# Side-chain chemistry at a nanobody interface with ribonuclease VapC

A binder at this site on ribonuclease VapC from Hyphomicrobiales faced a mixed chemical problem: clustered carboxylates, exposed aliphatic side chains and a run of basic residues lay together on a largely helical surface. Covering nonpolar groups is generally favorable, whereas stripping water from a charge is costly unless a partner compensates. All structures and binding effects described here were computed, not measured, and may be mistaken.

Target sequence: MNGYLFDTDVISLLAPGRIAVPERFAVRVEELERSGQVYLSAVSIHELEKGVRRLDAKGATRKARSLESWLEQLVTRHADVILAVDAAVARVSGELEARAMSAGFNSGASDAMIAGTAHHHGLVLVTGNVRHFEPFGIAVTGVEGVGR

Starting nanobody (VHH, 126 residues): QVQLVESGGGLVQPGGSLRLSCAASGFTSSRDYMPVYGWFRQAPGQGLEAVAAIYTLLSVTYYADSVKGRFTISRDNSKNTLYLQMNSLRAEDTAVYYCAAARFPEDVESFDFDYWGQGTLVTVSS

Backbone model:
């Protein structure tokens, strides 16, 4: 179905903080969420949890606790739209990764699984690093492509 | 692992210009991409001061009042390089300048950045 898969870096913009998020982008994301067009990857949840735990281990405990609470709420709110890497997605991901490697690109398994998730479900991947996903030949856009 | 290396510091006369560069390396995947980059400075005997930041995903910038209108932060994604263009330099701009990066966006003035460079000295004097 049509919709967007938000990469980990884009999801982190929703975290609590004093970041100056443009109102147009925030309103657009809220609209997409209400219409059921925002999807997340289980790989991103893994990466966010790892990031929170690493902050805690570095001694940034207050920040880590705030992000932990936010991440718990994020997972709860999006439970129905956090997409797993099941066998079907894994096969797509492996195909995309192998194809990128044959074209001379060094890609990681996490990138391939996120790309495979988006591709398998017919979603547009939203990321701040569009060039990194180009070798997979999937539908991908930057944050500005969502806010229009 | 992510490494940040500053360059471009040096001696410059008041009113002059200088461009600092911060090369980011060690990225192996999109997981290492940093949504926020910043420039900080520390004058001799003073505390750390936030100078400028760029929220790369949103193309949003921040500038300290003391440098607003004189300094410009920018990033070249193709080279994975952060820049600070410093114009109309003053003696009070003399400091060691550091670049930094963060995974989770937050207020630049919190100094809660994950990766830091070693710094480059800028001296503004006659």
């Amino acid at each position: 179905m049509n919709g967007y898969l938000f990469d980990t870096d884009v999801i982190s913009l929703l975290a609590p903080g004093r970041i100056a998020v443009p109102e147009r982008f925030a309103v657009r994301v809220e609209e997409l969420e209400r219409s059921g067009q925002v999807y997340l990857s289980a790989v991103s949840i893994h990466e966010l949890e790892k990031g929170v735990r690493r902050l805690d281990a570095k001694g940034a405990t207050r920040k880590a606790r705030s992000l932990e609470s936010w991440l718990e709420q994020l997972v709860t709110r999006h439970a129905d739209v956090i997409l797993a890497v099941d066998a079907a997605v894994a096969r797509v991901s492996g195909e995309l990764e192998a194809r990128a490697m044959s074209a001379g690109f060094n890609s990681g398994a996490s990138d391939a699984m996120i790309a495979g998730t988006a591709h398998h479900h017919g979603l547009v991947l939203v990321t701040g690093n569009v060039r990194h996903f180009e070798p997979f030949g999937i539908a991908v856009t930057g944050v500005e492509g969502v806010g229009r | 692992q992510v490494q940040l290396v500053e360059s471009g510091g040096g001696l410059v006369q008041p009113g002059g210009s200088l461009r600092l560069s911060c090369a980011a390396s060690g990225f192996t995947s999109s997981r290492d991409y940093m949504p926020v980059y910043g420039w900080f400075r520390q004058a001799p005997g003073q505390g750390l001061e936030a100078v400028a930041a760029i929220y790369t995903l949103l193309s949003v910038t921040y500038y300290a009042d003391s440098v607003k209108g004189r300094f410009t932060i920018s990033r070249d994604n193709s080279k994975n390089t952060l820049y600070l263009q410093m114009n109309s330099l003053r003696a009070e701009d003399t400091a060691v300048y550091y670049c930094a990066a963060a995974r989770f966006p937050e207020d630049v003035e919190s100094f809660d950045f994950d990766y830091w460079g070693q710094g480059t000295l800028v001296t503004v004097s006659s």

Numbering was sequential along each chain and followed no antibody scheme. A script chose the nanobody mutations and applied them to the current lead, the best design at that point.

## 1. L57I

Binder L57, in CDR2, lay against target D9, L13, G128 and V143. Its replacement by isoleucine was predicted to be neutral, and the starting design remained the current lead. I57 met the same residues, suggesting that this patch accepted either branching pattern.

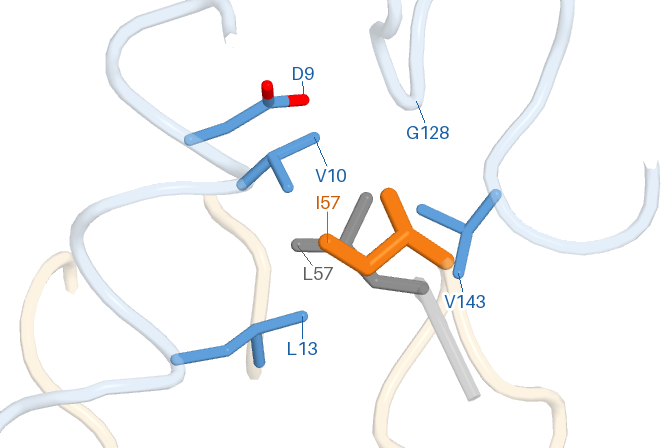
L57I is shown with the old side chain in gray, the new one in orange, and target D9, V10, L13, G128 and V143 in blue. Throughout, dashed lines are the polar contacts of just the one model drawn; the text follows the consensus of the predictions, so the two can differ.

## 2. S30K + L58V

In CDR1, S30 hydrogen-bonded to target D111 and touched H132, while L58 in CDR2 contacted target L13, V21, P22 and F25. The variant was predicted to bind worse and was dropped. No reliable pose emerged. Lysine may have been too long, or valine too short for the nonpolar patch, but the effects could not be separated.

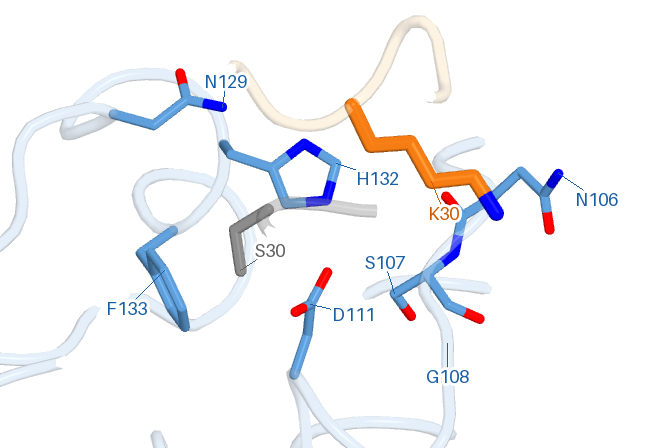
S30K is overlaid on the earlier design's pose near target D111, N129, H132 and F133.

## 3. S30H + F104Y

Histidine replaced the serine beside target D111, and tyrosine replaced CDR3 residue F104, which rested on target S12, L48, G51, L55 and L67. The modelled interaction got weaker, and neither mutation was kept. The binder could not be placed with confidence, so contacts offered no explanation, although a hydroxyl could be costly to bury among leucines.

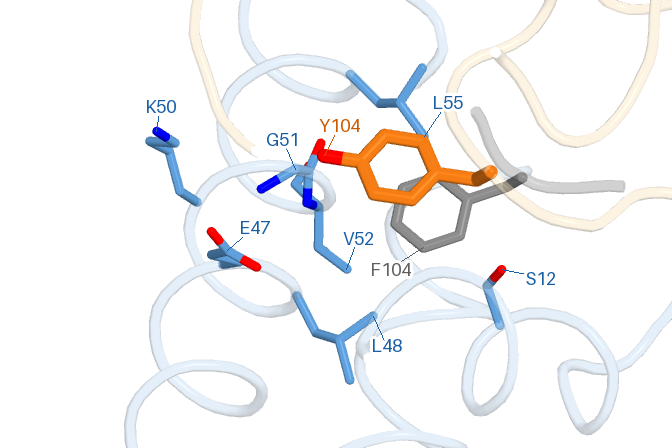
F104Y is overlaid on the earlier design's pose near target S12, L48, G51 and L55.

## 4. Y55M + L57K

Both mutations fell in CDR2, where Y55 touched target I19 and L57 covered the patch around target L13 and V143. Together they were predicted to be deleterious and were discarded. The pose was uncertain. Losing an aromatic ring and placing a charge on a mostly nonpolar patch were both plausible causes.

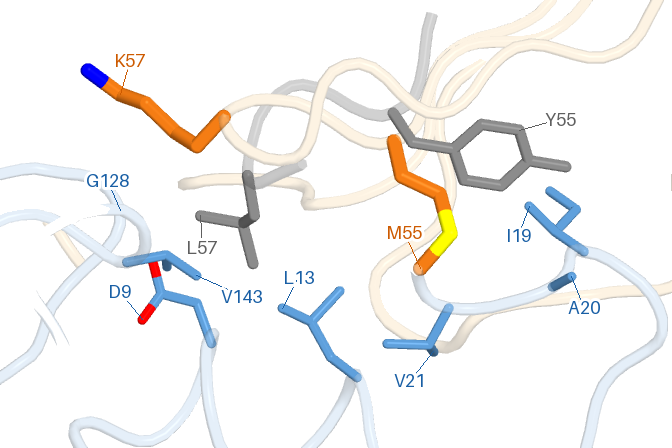
Y55M and L57K are shown with target D9, L13, I19 and V143.

## 5. S30Y + F104Y

Tyrosine was introduced at both binder S30, next to target D111 and H132, and binder F104, among the target's leucines. This variant was predicted to bind more weakly, leaving the current lead unchanged. It gave no dependable pose. F104Y was shared with variant 3, but the bulk of Y30 could also have contributed.

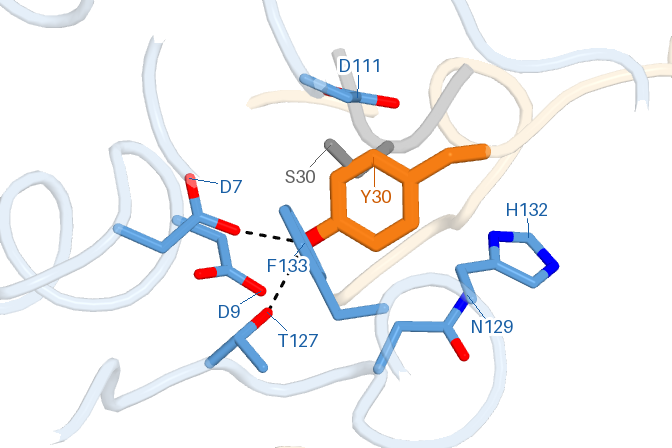
S30Y is shown with target D7, D9, D111 and H132.

## 6. S30H

Histidine alone replaced binder S30, the hydrogen-bond partner of target D111. Predicted binding was essentially unchanged, and the mutation was not adopted. H30 still hydrogen-bonded to target D111 and lay against N129 and H132, although the backbone hydrogen bond disappeared. This tolerance pointed to F104Y as the likelier liability in variant 3.

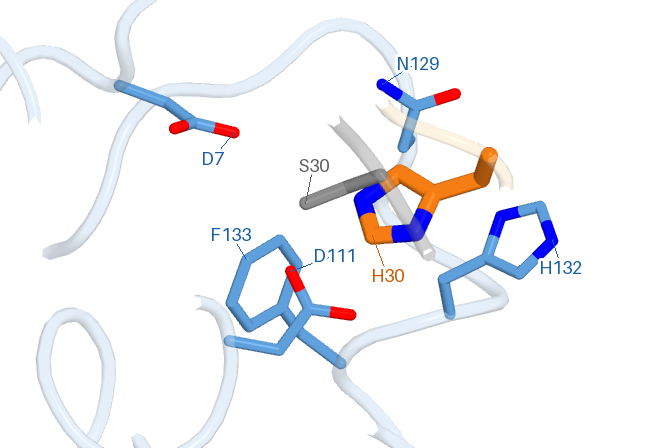
S30H is shown with target D111, N129 and H132.

## 7. E106V

Valine replaced E106 in CDR3, which had leaned on target K63 and formed a salt bridge with it. The variant was predicted to bind better and became the current lead. V106 only grazed target R18, I19 and K63. Elsewhere, binder D32 gained a salt bridge to target R54 and binder L57 reached target V10, although binder R103 also came near the like charge of R54. An exposed salt bridge often barely repays its desolvation, so the benefit may have come from adjustments across the interface.

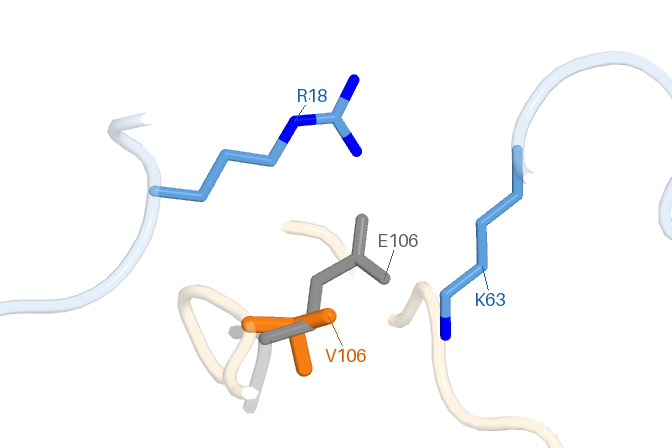
E106V is shown with target R18 and K63.

## 8. Y55F

This mutation removed the hydroxyl from binder Y55, which rested against target I19. The modelled interaction weakened, so tyrosine stayed. F55 still touched I19, but the pose shifted, separating binder F104 from target G51 and binder P105 from target I19. The hydroxyl may therefore have helped to position the nanobody.

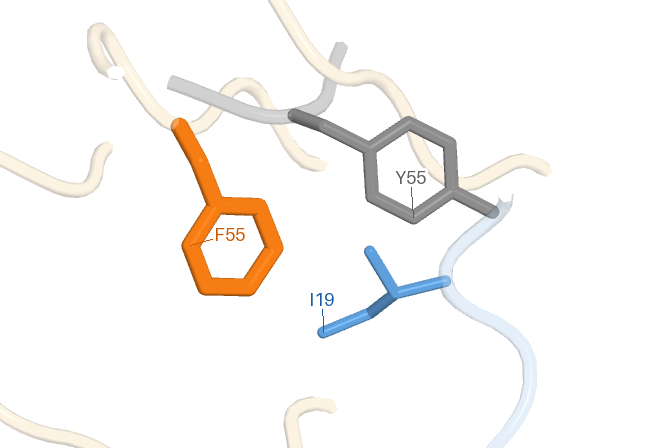
Y55F is shown with target I19.

## 9. Y33F + L57I

In the current lead, CDR1 residue Y33 contacted target D9, and binder L57 contacted target D9, V10, L13, G128 and V143. The paired mutations were predicted to be beneficial, and both were carried forward. F33 stayed against D9, I57 retained only D9 and L13, and binder R103 gained contact with target L55. These contacts did not readily explain the gain. The earlier neutrality of L57I hinted at a role for Y33F, but that mutation was not tested alone.

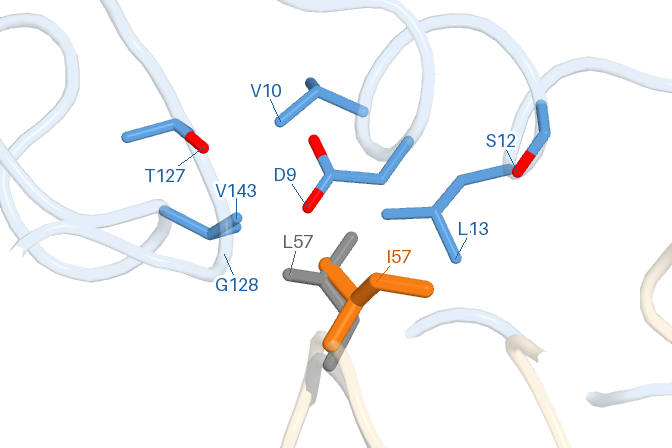
L57I is shown with target D9, V10, L13, G128 and V143.

## 10. V36L

V36 in CDR1, which had no persistent contact with the target, was enlarged to leucine. The variant was predicted to bind worse and was set aside. L36 brushed target I19, while binder P105 lost I19 and binder R103 lost target L55. The added volume may have disturbed CDR3 while offering little contact of its own.

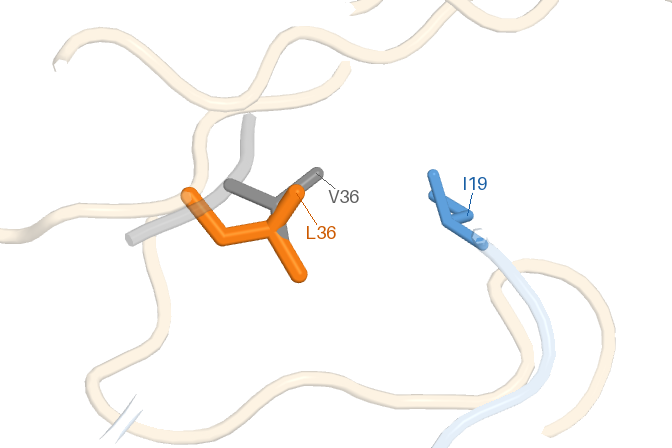
V36L is shown with target I19.

## 11. R31M + V106D

R31 in CDR1 formed salt bridges with target D7, E47 and D111, hydrogen-bonded to T8 and lay against S110; binder V106 only skimmed target I19 and K63. Predicted binding was weaker with the two mutations, and neither was retained. The pose shifted, and M31 kept only its packing against E47. Binder D106 formed a salt bridge with target K63 and a hydrogen bond to the backbone of target R18. These gains probably could not offset leaving the acidic cluster without its cation, though the mutations were not separated.

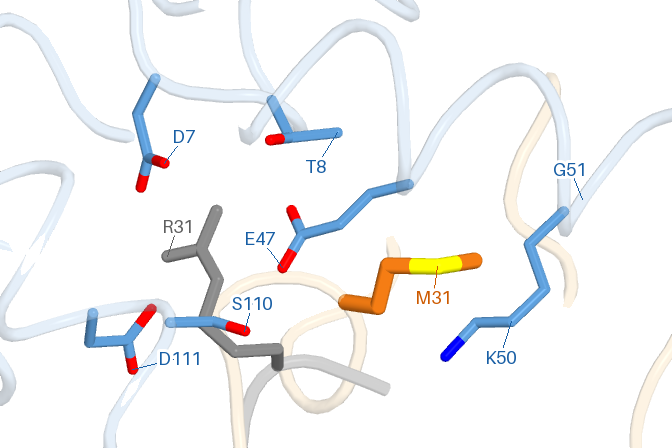
R31M is shown with target D7, T8, E47, S110 and D111.

## 12. S30H + F33H

Histidines replaced binder S30, by now only in light contact with target D111 and H132, and binder F33, which lay on target D9. The combination was predicted to be deleterious, and the current lead stood. H30 hydrogen-bonded to target D111 and touched S107 and H132, whereas H33 made no lasting contact. Because S30H had been neutral in an earlier background, loss of the phenyl ring's packing was the likelier cause.

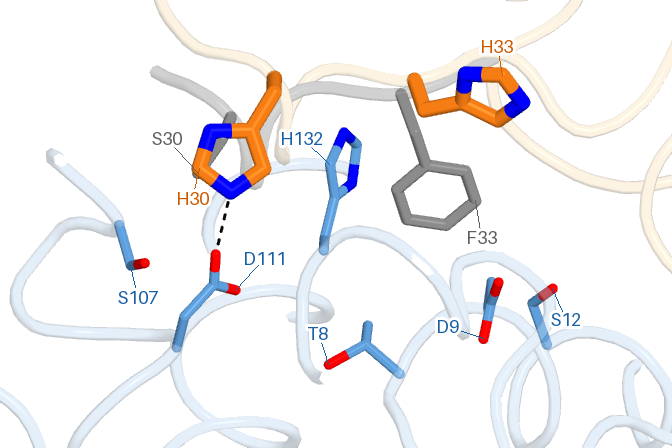
S30H and F33H are shown with target D9, S107, D111 and H132.

## 13. P35L

Leucine replaced P35 in CDR1, which had scarcely reached target S12. The variant was predicted to bind more tightly and became the current lead. L35 settled against target S12 and L13, and binder I57 regained target G128 and V143. Binder R103 left target R54 and L55 and hydrogen-bonded to S12, while binder F104 lost target L48. Fuller nonpolar packing and reduced charge repulsion plausibly outweighed the losses.

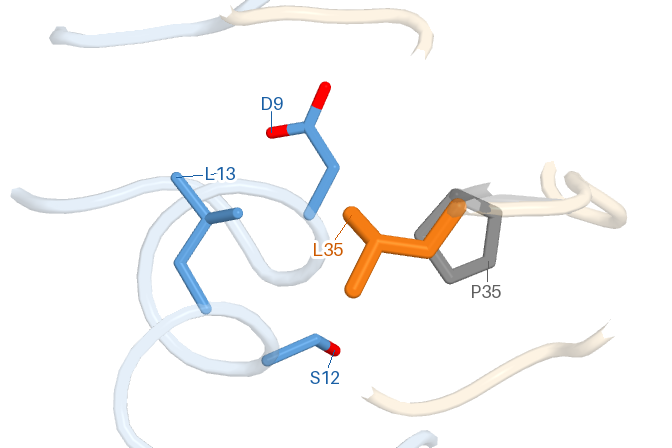
P35L is shown with target D9, S12 and L13.

## 14. D32K

This mutation reversed the charge of CDR1 residue D32, the salt-bridge partner of target R54. The modelled interaction became much weaker, and aspartate was kept. K32 found no stable partner, and neighboring binder R31 lost its hydrogen bond to target T8 and its packing against E47 and S110. The aspartate may thus have both complemented R54 and helped to seat R31.

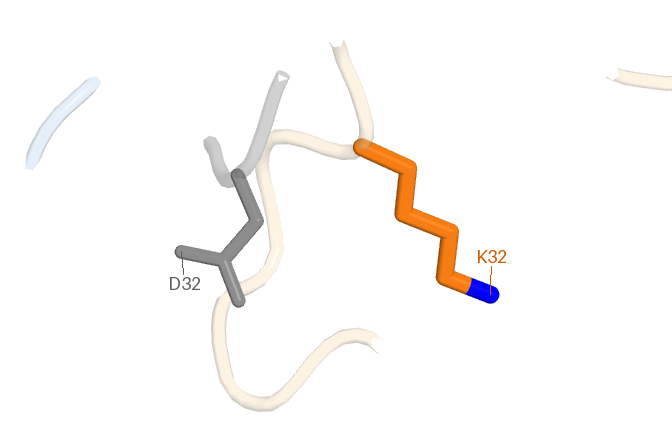
D32K is shown with the old binder overlaid on the new pose and no target residue near enough to draw.

## 15. R31N

Asparagine replaced binder R31, which bridged target D7, E47 and D111. This variant was predicted to bind far worse and was rejected. N31 touched and hydrogen-bonded to E47, but the salt bridges were gone. Consistent with variant 11, a shorter, neutral side chain apparently could not satisfy the clustered carboxylates.

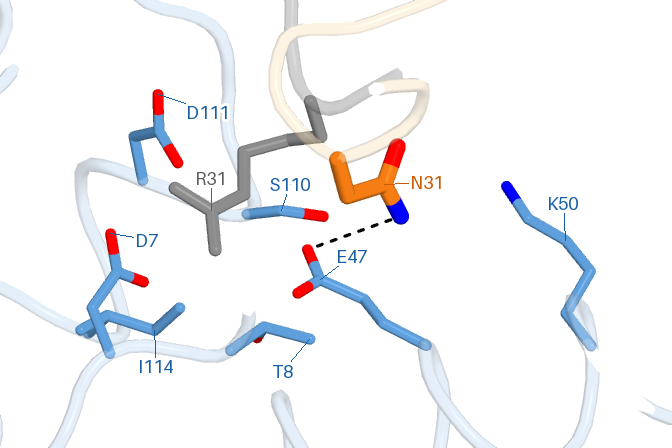
R31N is shown with target D7, T8, E47, S110 and D111.

## The final design and the preferences of the site

The best design was variant 13, carrying Y33F + P35L + L57I + E106V. It was predicted to bind far better than the starting nanobody, and its interface was modelled with confidence.

Final sequence: QVQLVESGGGLVQPGGSLRLSCAASGFTSSRDFMLVYGWFRQAPGQGLEAVAAIYTILSVTYYADSVKGRFTISRDNSKNTLYLQMNSLRAEDTAVYYCAAARFPVDVESFDFDYWGQGTLVTVSS

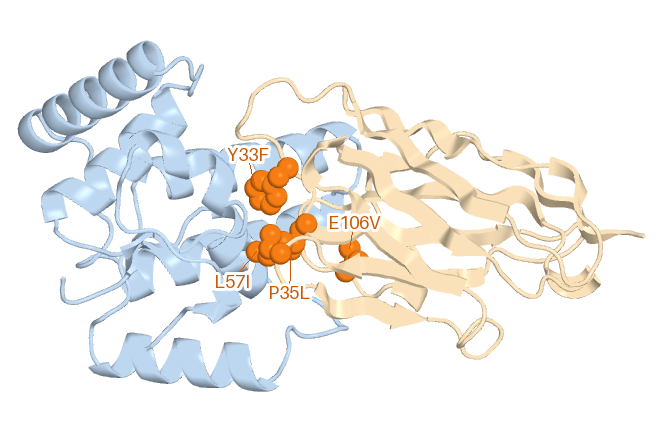
The final complex is shown with the target in pale blue, the binder in pale orange, and side chains that differ from the start as orange spheres.

The predictions most clearly favored complementary charges in CDR1: arginine at binder position 31 for target D7, E47 and D111, and aspartate at 32 for target R54. Around target D9, S12 and L13, they favored nonpolar binder residues, namely leucine at 35, leucine or isoleucine at 57 and, less certainly, phenylalanine at 33. Tyrosine was preferred at binder position 55, where it hydrogen-bonded to the backbone of target I19 in the final model. In CDR3, F104 covered target G51, V52, L55 and L67, while binder D112 and D114 paired with target K63, perhaps explaining why valine could replace glutamate at 106.

The changes most strongly disfavored by the predictions were replacing binder R31 with asparagine and reversing the charge of D32. Removing the Y55 hydroxyl and enlarging V36 were also disfavored. Added polarity at binder positions 33, 57 and 104 appeared worth avoiding, although that evidence came only from paired mutations.